Biochemist: A histidine in a loop crowded with charges marks this site on the DUF3828 domain-containing protein from Chryseobacterium.

The target sequence is: MKKLFFCLSVFLFLFSCTKKDAGPNVTGADAEISKVLEKFYEAYGKSSETLYSKPIAEDVFTPEIKNEIEEIISASRKDMERIRKSAHPEDKPLILEGSVFTSLYEGYTQYKINSIKIRDLKPEVKIADVTVGFENASVSPKIQWSENVHLVNSPGNTWRIDNITFDKIAQVKDLKTRLNDLRAEFK

The starting minibinder is: MKRYVLNVRPRRGSRGPRFFVRGIFSFDGRPKRLRFLFRTSEGRRIVVDKEVRARSEEELRRKVEEVMRALDPSADMRDYELTLVPLDER

Backbone model:
């Protein structure tokens, strides 16, 4: 009882300050999803450079999406080497251009997570639909659009990006379609 | 003035030079930088950025064709699809 009494006393003192809102009890899933998206946009949102300079992050994409990106990058590197050794080394290789993971080719200057909606797909499998607002203030007037990022959480895994539904300005439905098109082009 | 995402792409099944053109465009008569990706018959990929101005879609088609023809005289806008997606109506 002494250890339990001591622990209870310390525990009560720590919680006596407040329960104004569910501070860290915004659902743990919302916080995890936000962290994945922050990591994603920080690494890959504004340019394709990180895709070439570093291994693809293990904890951002589903395995299927990650593998497709790796295949595209591998094909791109092979083409860059071919061009470098060709009669016309000044030619444009097959290389990822513009903003691959967002709707506007010119990219964004700012983004904001506007909403996170989570539902059960089946027992122990959850999906999230995240509405993300974007702005490009490098042009005047600035450009604004929205996208939906789709994430999946399965047993033994963390939240991973499974797809992105683009704004119509992308002129491609979603990330899966864009990656399939790139994979076909880069063959 | 309304702004658009411009894309010009070869029509499905068309023959001739393979141009892809993209950029942000408006019909205000001011220069807009457009990116022209050109794939030669030998499969080479060449990228050229050109300033284009137009006050109508018809003028835009002519101006784009002029740039394409400077790179490959056989280019013909009839073999291409031009799309304009509004930026300001979302």
């Amino acid at each position: 009882m002494k250890k339990l009494f001591f622990c209870l006393s310390v525990f009560l003192f720590l919680f006596s300050c407040t329960k104004k809102d569910a501070g860290p009890n915004v659902t743990g899933a919302d916080a995890e999803i936000s962290k994945v998206l922050e990591k994603f946009y920080e690494a890959y949102g504004k340019s394709s450079e990180t895709l070439y300079s570093k291994p693809i992050a293990e904890d951002v994409f589903t395995p299927e999406i990650k593998n497709e990106i790796e295949e595209i990058i591998s094909a791109s590197r092979k083409d860059m080497e071919r061009i470098r050794k060709s009669a016309h080394p000044e030619d444009k290789p097959l290389i990822l251009e513009g903003s691959v993971f967002t709707s506007l080719y010119e990219g964004y200057t700012q983004y904001k997570i506007n909403s996170i909606k989570i539902r059960d797909l089946k027992p122990e499998v959850k999906i999230a639909d995240v509405t993300v607002g974007f702005e490009n203030a490098s042009v005047s007037p600035k450009i604004q659009w929205s996208e939906n990022v789709h994430l999946v959480n399965s047993p033994g895994n963390t939240w991973r990006i499974d797809n992105i539904t683009f704004d119509k300005i992308a002129q491609v439905k979603d990330l899966k379609t864009r990656l399939n098109d790139l994979r076909a082009e880069f063959k | 003035m309304k702004r658009y995402v411009l894309n010009v792409r070869p029509r499905r099944g068309s023959r001739g030079p393979r141009f892809f053109v993209r950029g942000i465009f408006s019909f205000d008569g001011r220069p807009k930088r457009l990116r022209f990706l050109f794939r030669t018959s030998e499969g080479r990929r060449i990228v050229v950025d050109k300033e284009v101005r137009a006050r109508s879609e018809e003028e835009l088609r002519r101006k784009v064709e002029e740039v394409m023809r400077a790179l490959d005289p056989s280019a013909d806008m009839r073999d291409y699809e031009l799309t304009l997606v509004p930026l300001d109506e979302r």

Structural biologist: Every structure and outcome here is a computational prediction, and none comes from an assay. Replacements are always in the binder, and each mutant is compared with the parent, the best design so far.

Biochemist: Binder loop residue Arg3 rests on target Pro141 and hydrogen-bonds to the backbone of Pro141 and Lys142. What does p.Arg3Tyr do?

Structural biologist: It is predicted to destabilize the complex greatly. No reliable pose emerges, but tyrosine probably cannot reproduce arginine's bonds to that backbone.

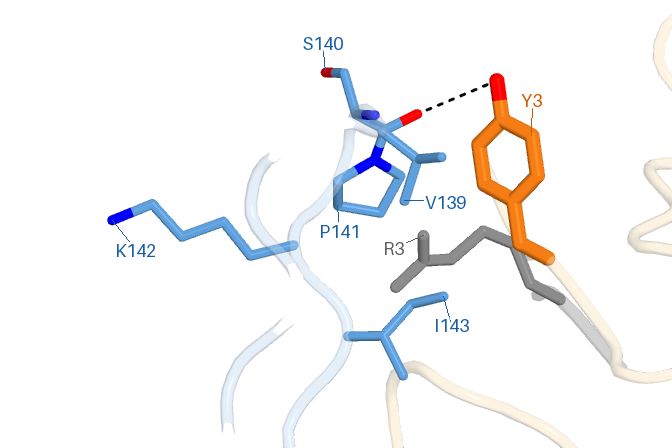
p.Arg3Tyr beside target Pro141 and Lys142, with the old side chain gray, the new one orange and target residues blue. In every panel, a dashed line is a polar contact in that particular model; the text counts only contacts that most of the models share.

Biochemist: And p.Arg22Ser, on strand 2, where the arginine lies against target Tyr105?

Structural biologist: Severe destabilization is predicted, and the binder cannot be placed with confidence. Serine is likely too short to cover the target's ring.

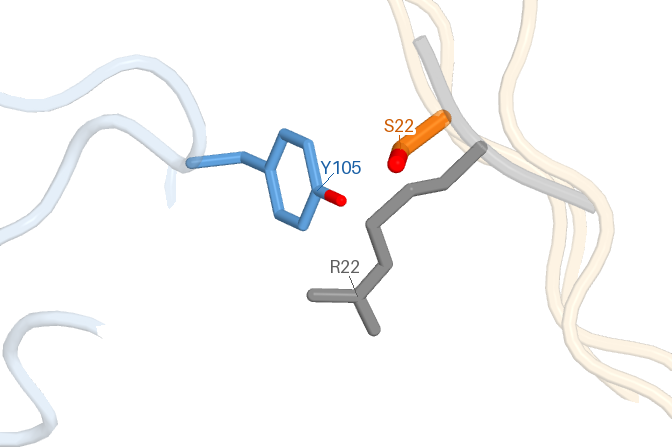
p.Arg22Ser beside target Tyr105.

Biochemist: On binder strand 4, Arg44 hydrogen-bonds to target His88 and forms salt bridges with Glu90 and Asp91, while Ile46 grazes target Asp91. What about p.Arg44Met with p.Ile46Lys?

Structural biologist: Together they are predicted to destabilize the complex. Neither new residue keeps a lasting contact, although binder Ile24 now meets target Ile143. Losing arginine's pairing with the acidic loop is a plausible cause, but the replacements cannot be judged separately.

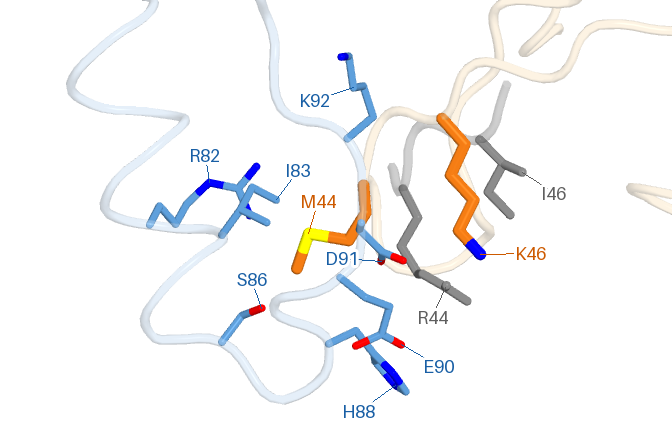
p.Arg44Met and p.Ile46Lys near target His88, Glu90 and Asp91.

Biochemist: Leu37, on binder strand 3, has no consistent target contact. How does p.Leu37Trp fare?

Structural biologist: This mutant is predicted to stabilize the complex and becomes the parent. Trp37 hydrogen-bonds to target Glu97 and leans on Tyr105, though binder Arg44 loses its bond to target His88. The indole seems to supply both the reach and the donor that leucine lacks.

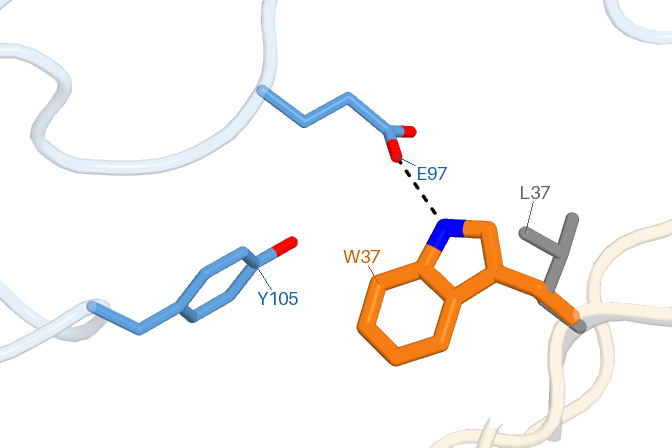
p.Leu37Trp with target Glu97 and Tyr105.

Biochemist: What about p.Val47Glu, on strand 4, where the valine sits against target Lys92?

Structural biologist: The prediction is a less stable complex. Glu47 forms a salt bridge with Lys92 but approaches target Glu97. Binder Trp37 loses its contacts, and binder Arg45 its backbone bond to Lys92. Repulsion and disturbed neighbors probably outweigh the new pairing.

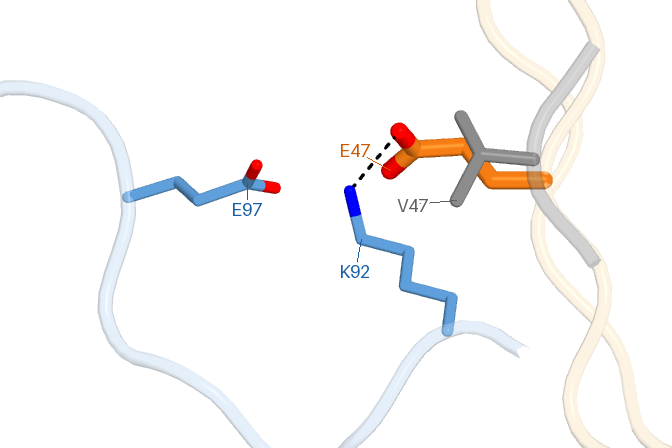
p.Val47Glu with target Lys92 and Glu97.

Biochemist: Val5, on binder strand 1, touches target Ile169. What happens with p.Val5Ile?

Structural biologist: It is predicted to destabilize the complex. Ile5 only brushes target Leu104, Ile169 and Gln171, so the extra carbon apparently adds no useful packing.

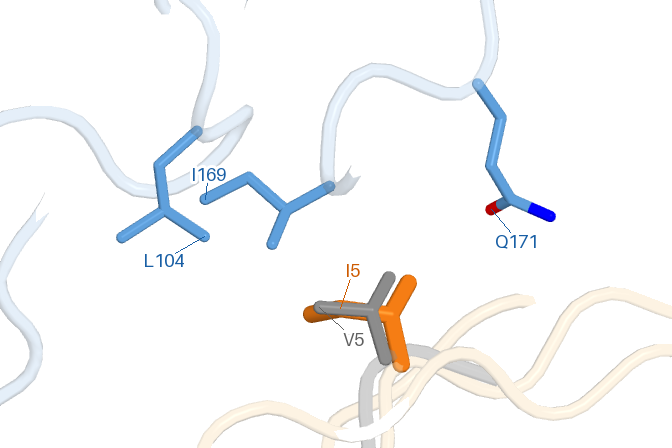
p.Val5Ile near target Leu104, Ile169 and Gln171.

Biochemist: On binder strand 4, Ile46 now skims target Lys92, and Asp49 has no regular partner on the target. What of p.Ile46Arg with p.Asp49Leu?

Structural biologist: The pair is predicted to stabilize the complex, and both are carried forward. Arg46 only grazes target Asp91 and Lys92, and Leu49 makes no lasting contact, so the contacts don't explain it. A more positive binder may suit the acidic loop, but neither replacement earns the credit alone.

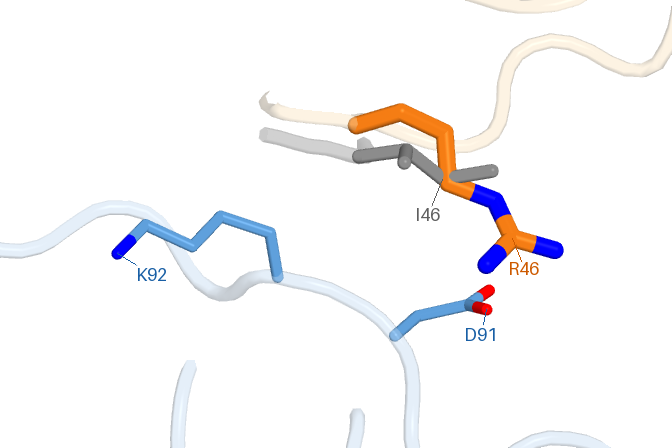
p.Ile46Arg near target Asp91 and Lys92.

Biochemist: The binder's terminal Arg90 pairs with target Asp167 and touches Ile169. And p.Arg90Trp?

Structural biologist: Destabilization is predicted. Trp90 gives up both partners for a glancing contact with target Gln144, presumably a poor exchange for a salt bridge.

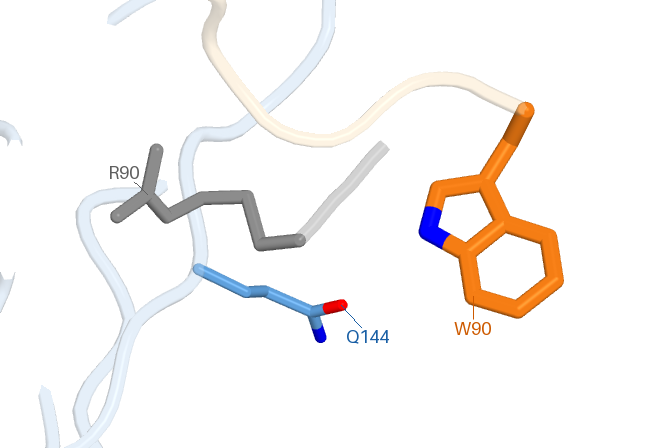
p.Arg90Trp near target Gln144, with the old binder superimposed on the new pose.

Biochemist: Binder Asn7, on strand 1, hydrogen-bonds to target Gln171, and binder loop residue Leu87 nestles against target Ile143 and Ile169. What do p.Asn7Asp and p.Leu87Phe do together?

Structural biologist: They are predicted to destabilize the complex severely, leaving no trustworthy pose. Aspartate lacks the amide's donor, and phenylalanine may crowd the isoleucines; either or both could be responsible.

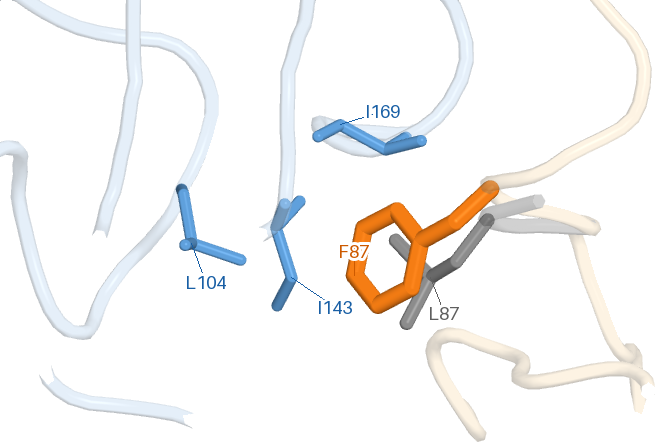
p.Leu87Phe with target Leu104, Ile143 and Ile169.

Biochemist: Arg45, on binder strand 4, bonds backbone to backbone with target Lys92 and lies along Lys92 and Leu94. It also hydrogen-bonds to the Pro93 backbone and forms a salt bridge with Glu185. What about p.Arg45Met?

Structural biologist: A large loss of stability is predicted for the complex. Met45 retains only a faint contact with Lys92. Methionine mimics arginine's greasy stem, so the charged tip is probably what secures this position.

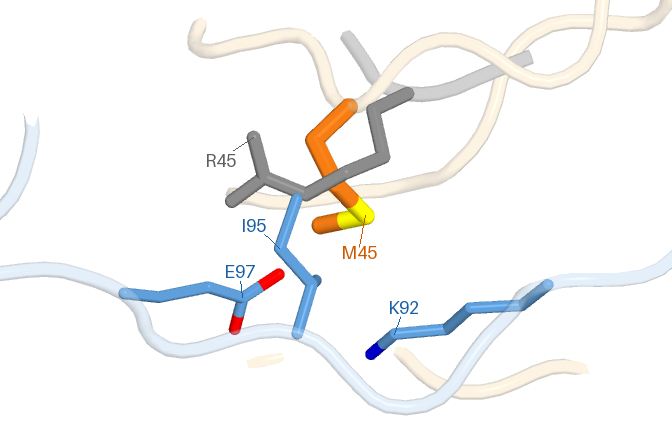
p.Arg45Met near target Lys92, Ile95 and Glu97, with the old binder superimposed on the new pose.

Biochemist: And p.Arg45Trp, replacing the same arginine with the same partners?

Structural biologist: That too is predicted to destabilize the complex greatly, and its pose is uncertain. Bulk apparently cannot substitute for a flexible, positive side chain reaching target Glu185.

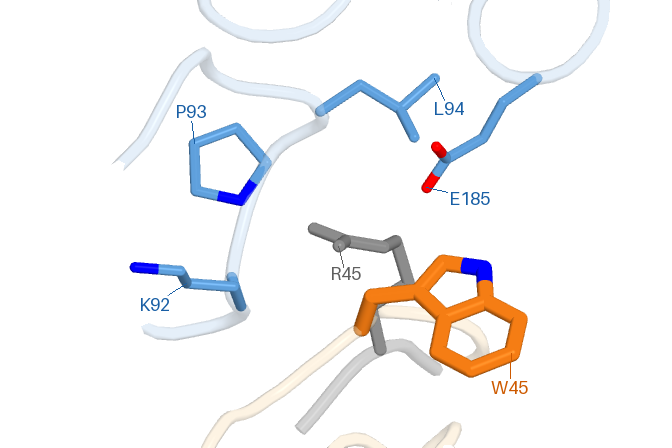
p.Arg45Trp overlaid on the parent's pose, with target Lys92, Pro93, Leu94 and Glu185.

Biochemist: In this parent, binder Val5 touches target Ile169, and both its backbone and binder Asn7 hydrogen-bond to target Gln171. How does p.Val5Ile with p.Asn7Gln fare?

Structural biologist: The combination is predicted to destabilize the complex. Ile5 still meets Ile169 and Gln7 meets Gln171, but the hydrogen bonds disappear, and binder Arg45 nears the like charge of target Arg82. Those changes may contribute, but p.Val5Ile was unfavorable alone earlier, so glutamine's share is unclear.

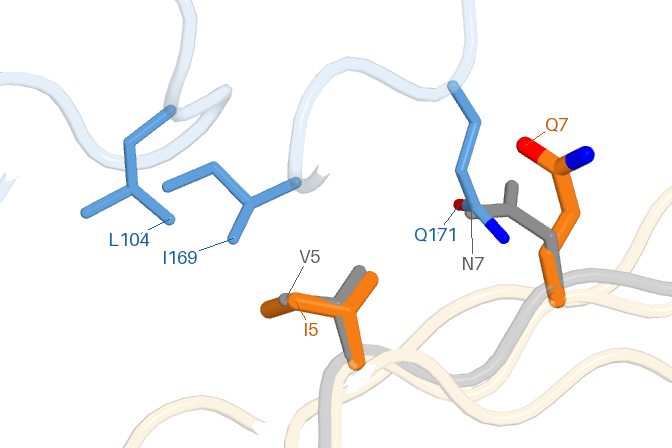
p.Val5Ile and p.Asn7Gln near target Leu104, Ile169 and Gln171.

Biochemist: Binder Arg22 now has a salt bridge with target Glu106 besides touching Tyr105. What does p.Arg22Tyr do?

Structural biologist: It is predicted to stabilize the complex, making this mutant the parent. Tyr22 lies against both residues and hydrogen-bonds to Glu106. Taken with the serine mutant, this suggests that reach and packing matter more here than charge.

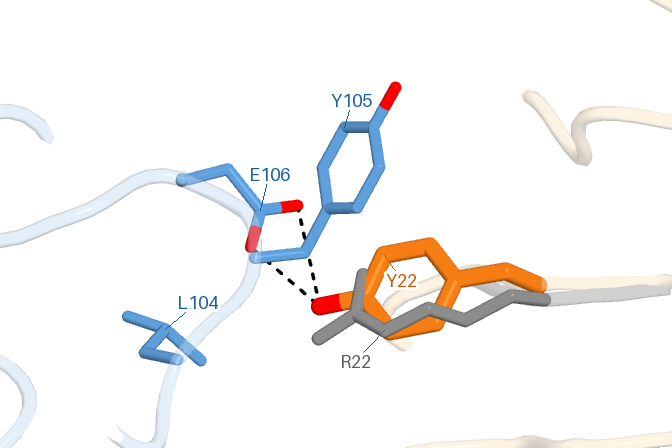
p.Arg22Tyr with target Leu104, Tyr105 and Glu106.

Biochemist: What about p.Arg3Ser, where the arginine still bonds to the backbone of target Pro141 and Lys142?

Structural biologist: The complex is predicted to be destabilized. Ser3 touches Pro141 without those bonds, and binder Leu87 leaves target Ile169. Binder Arg9, Ile24 and Arg90 gain contacts with target Gln171, Val139 and Ile169, respectively. As with tyrosine, arginine's long reach and donors seem to be missed.

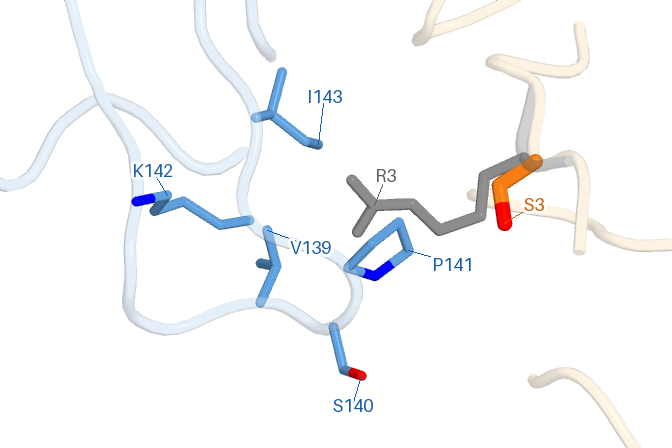
p.Arg3Ser beside target Val139, Pro141 and Lys142.

Biochemist: Ile24, on binder strand 2, lightly contacts target Glu106 and Ile143. And p.Ile24Leu?

Structural biologist: Predicted stability is essentially unchanged, so the parent stays. Leu24 settles against Glu106, and binder Arg90 against target Lys168, apparently without net benefit.

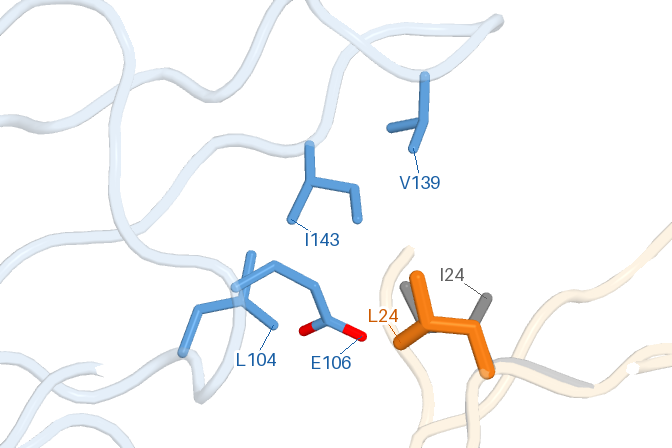
p.Ile24Leu near target Glu106, Val139 and Ile143.

Biochemist: How does p.Val5Ile behave in the current parent, whose valine still rests on target Ile169?

Structural biologist: Here it is predicted to be about neutral, and it is not kept. Ile5 touches Ile169, and its backbone bonds to target Gln171. Its cost seems to depend on the surrounding design, but the extra carbon again brings no gain.

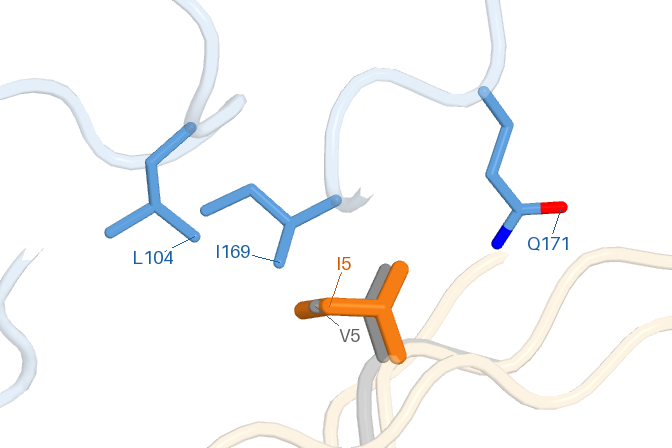
p.Val5Ile with target Leu104, Ile169 and Gln171.

Biochemist: And p.Thr83Lys, on strand 5, where the threonine just brushes target Gln171?

Structural biologist: The prediction hardly moves, and threonine stays. Lys83 likewise only grazes Gln171, suggesting a peripheral position.

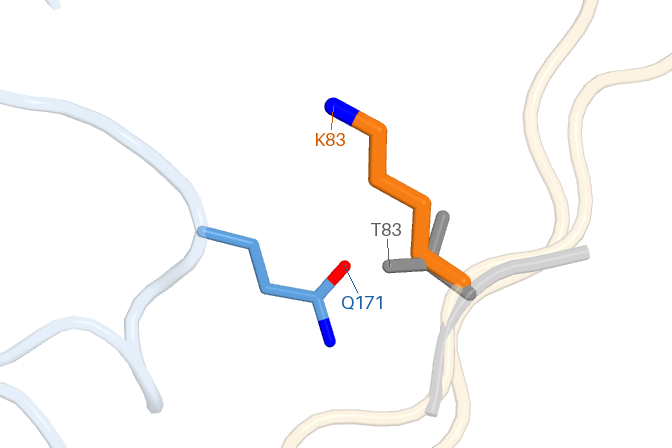
p.Thr83Lys beside target Gln171.

Biochemist: Which design is best overall?

Structural biologist: The one carrying p.Arg22Tyr, p.Leu37Trp, p.Ile46Arg and p.Asp49Leu. It is predicted to form a far more stable complex than the starting design, with a confidently modelled interface.

Its sequence is: MKRYVLNVRPRRGSRGPRFFVYGIFSFDGRPKRLRFWFRTSEGRRRVVLKEVRARSEEELRRKVEEVMRALDPSADMRDYELTLVPLDER

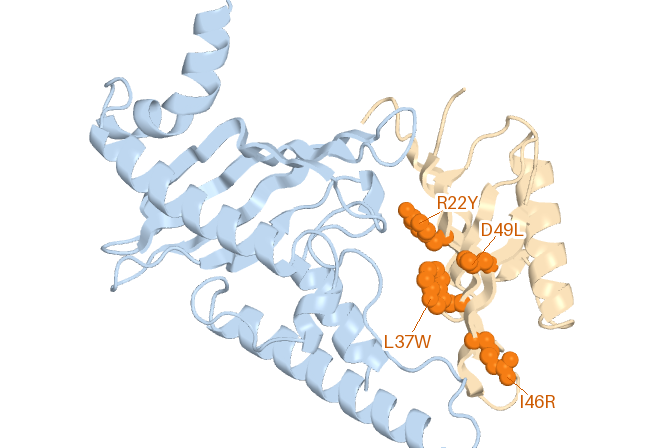
The final complex, with the target pale blue, the binder pale orange and side chains that differ from the start as orange spheres.

Biochemist: So what does this target want from a binder?

Structural biologist: The predictions favor arginines facing its loops. Binder Arg45 lies along target Lys92 and Leu94 and reaches Glu185, while binder Arg3 bonds to the target backbone at Pro141 and Lys142. Binder Arg44 and Arg46 both pair with target Asp91 in the final model, although neither was changed alone.

They also favor aromatics that can donate a hydrogen bond: binder Tyr22 and Trp37 share target Tyr105 while bonding to Glu106 and Glu97, respectively. Around target Ile169, the best design keeps aliphatic residues, Val5, Val85 and Leu87, with its Asn7 beside target Gln171.

The predictions argue against trading away the arginines at binder positions 3 and 45, shrinking position 22 to serine, placing tryptophan at 90, or putting an acid at 47, close to target Glu97.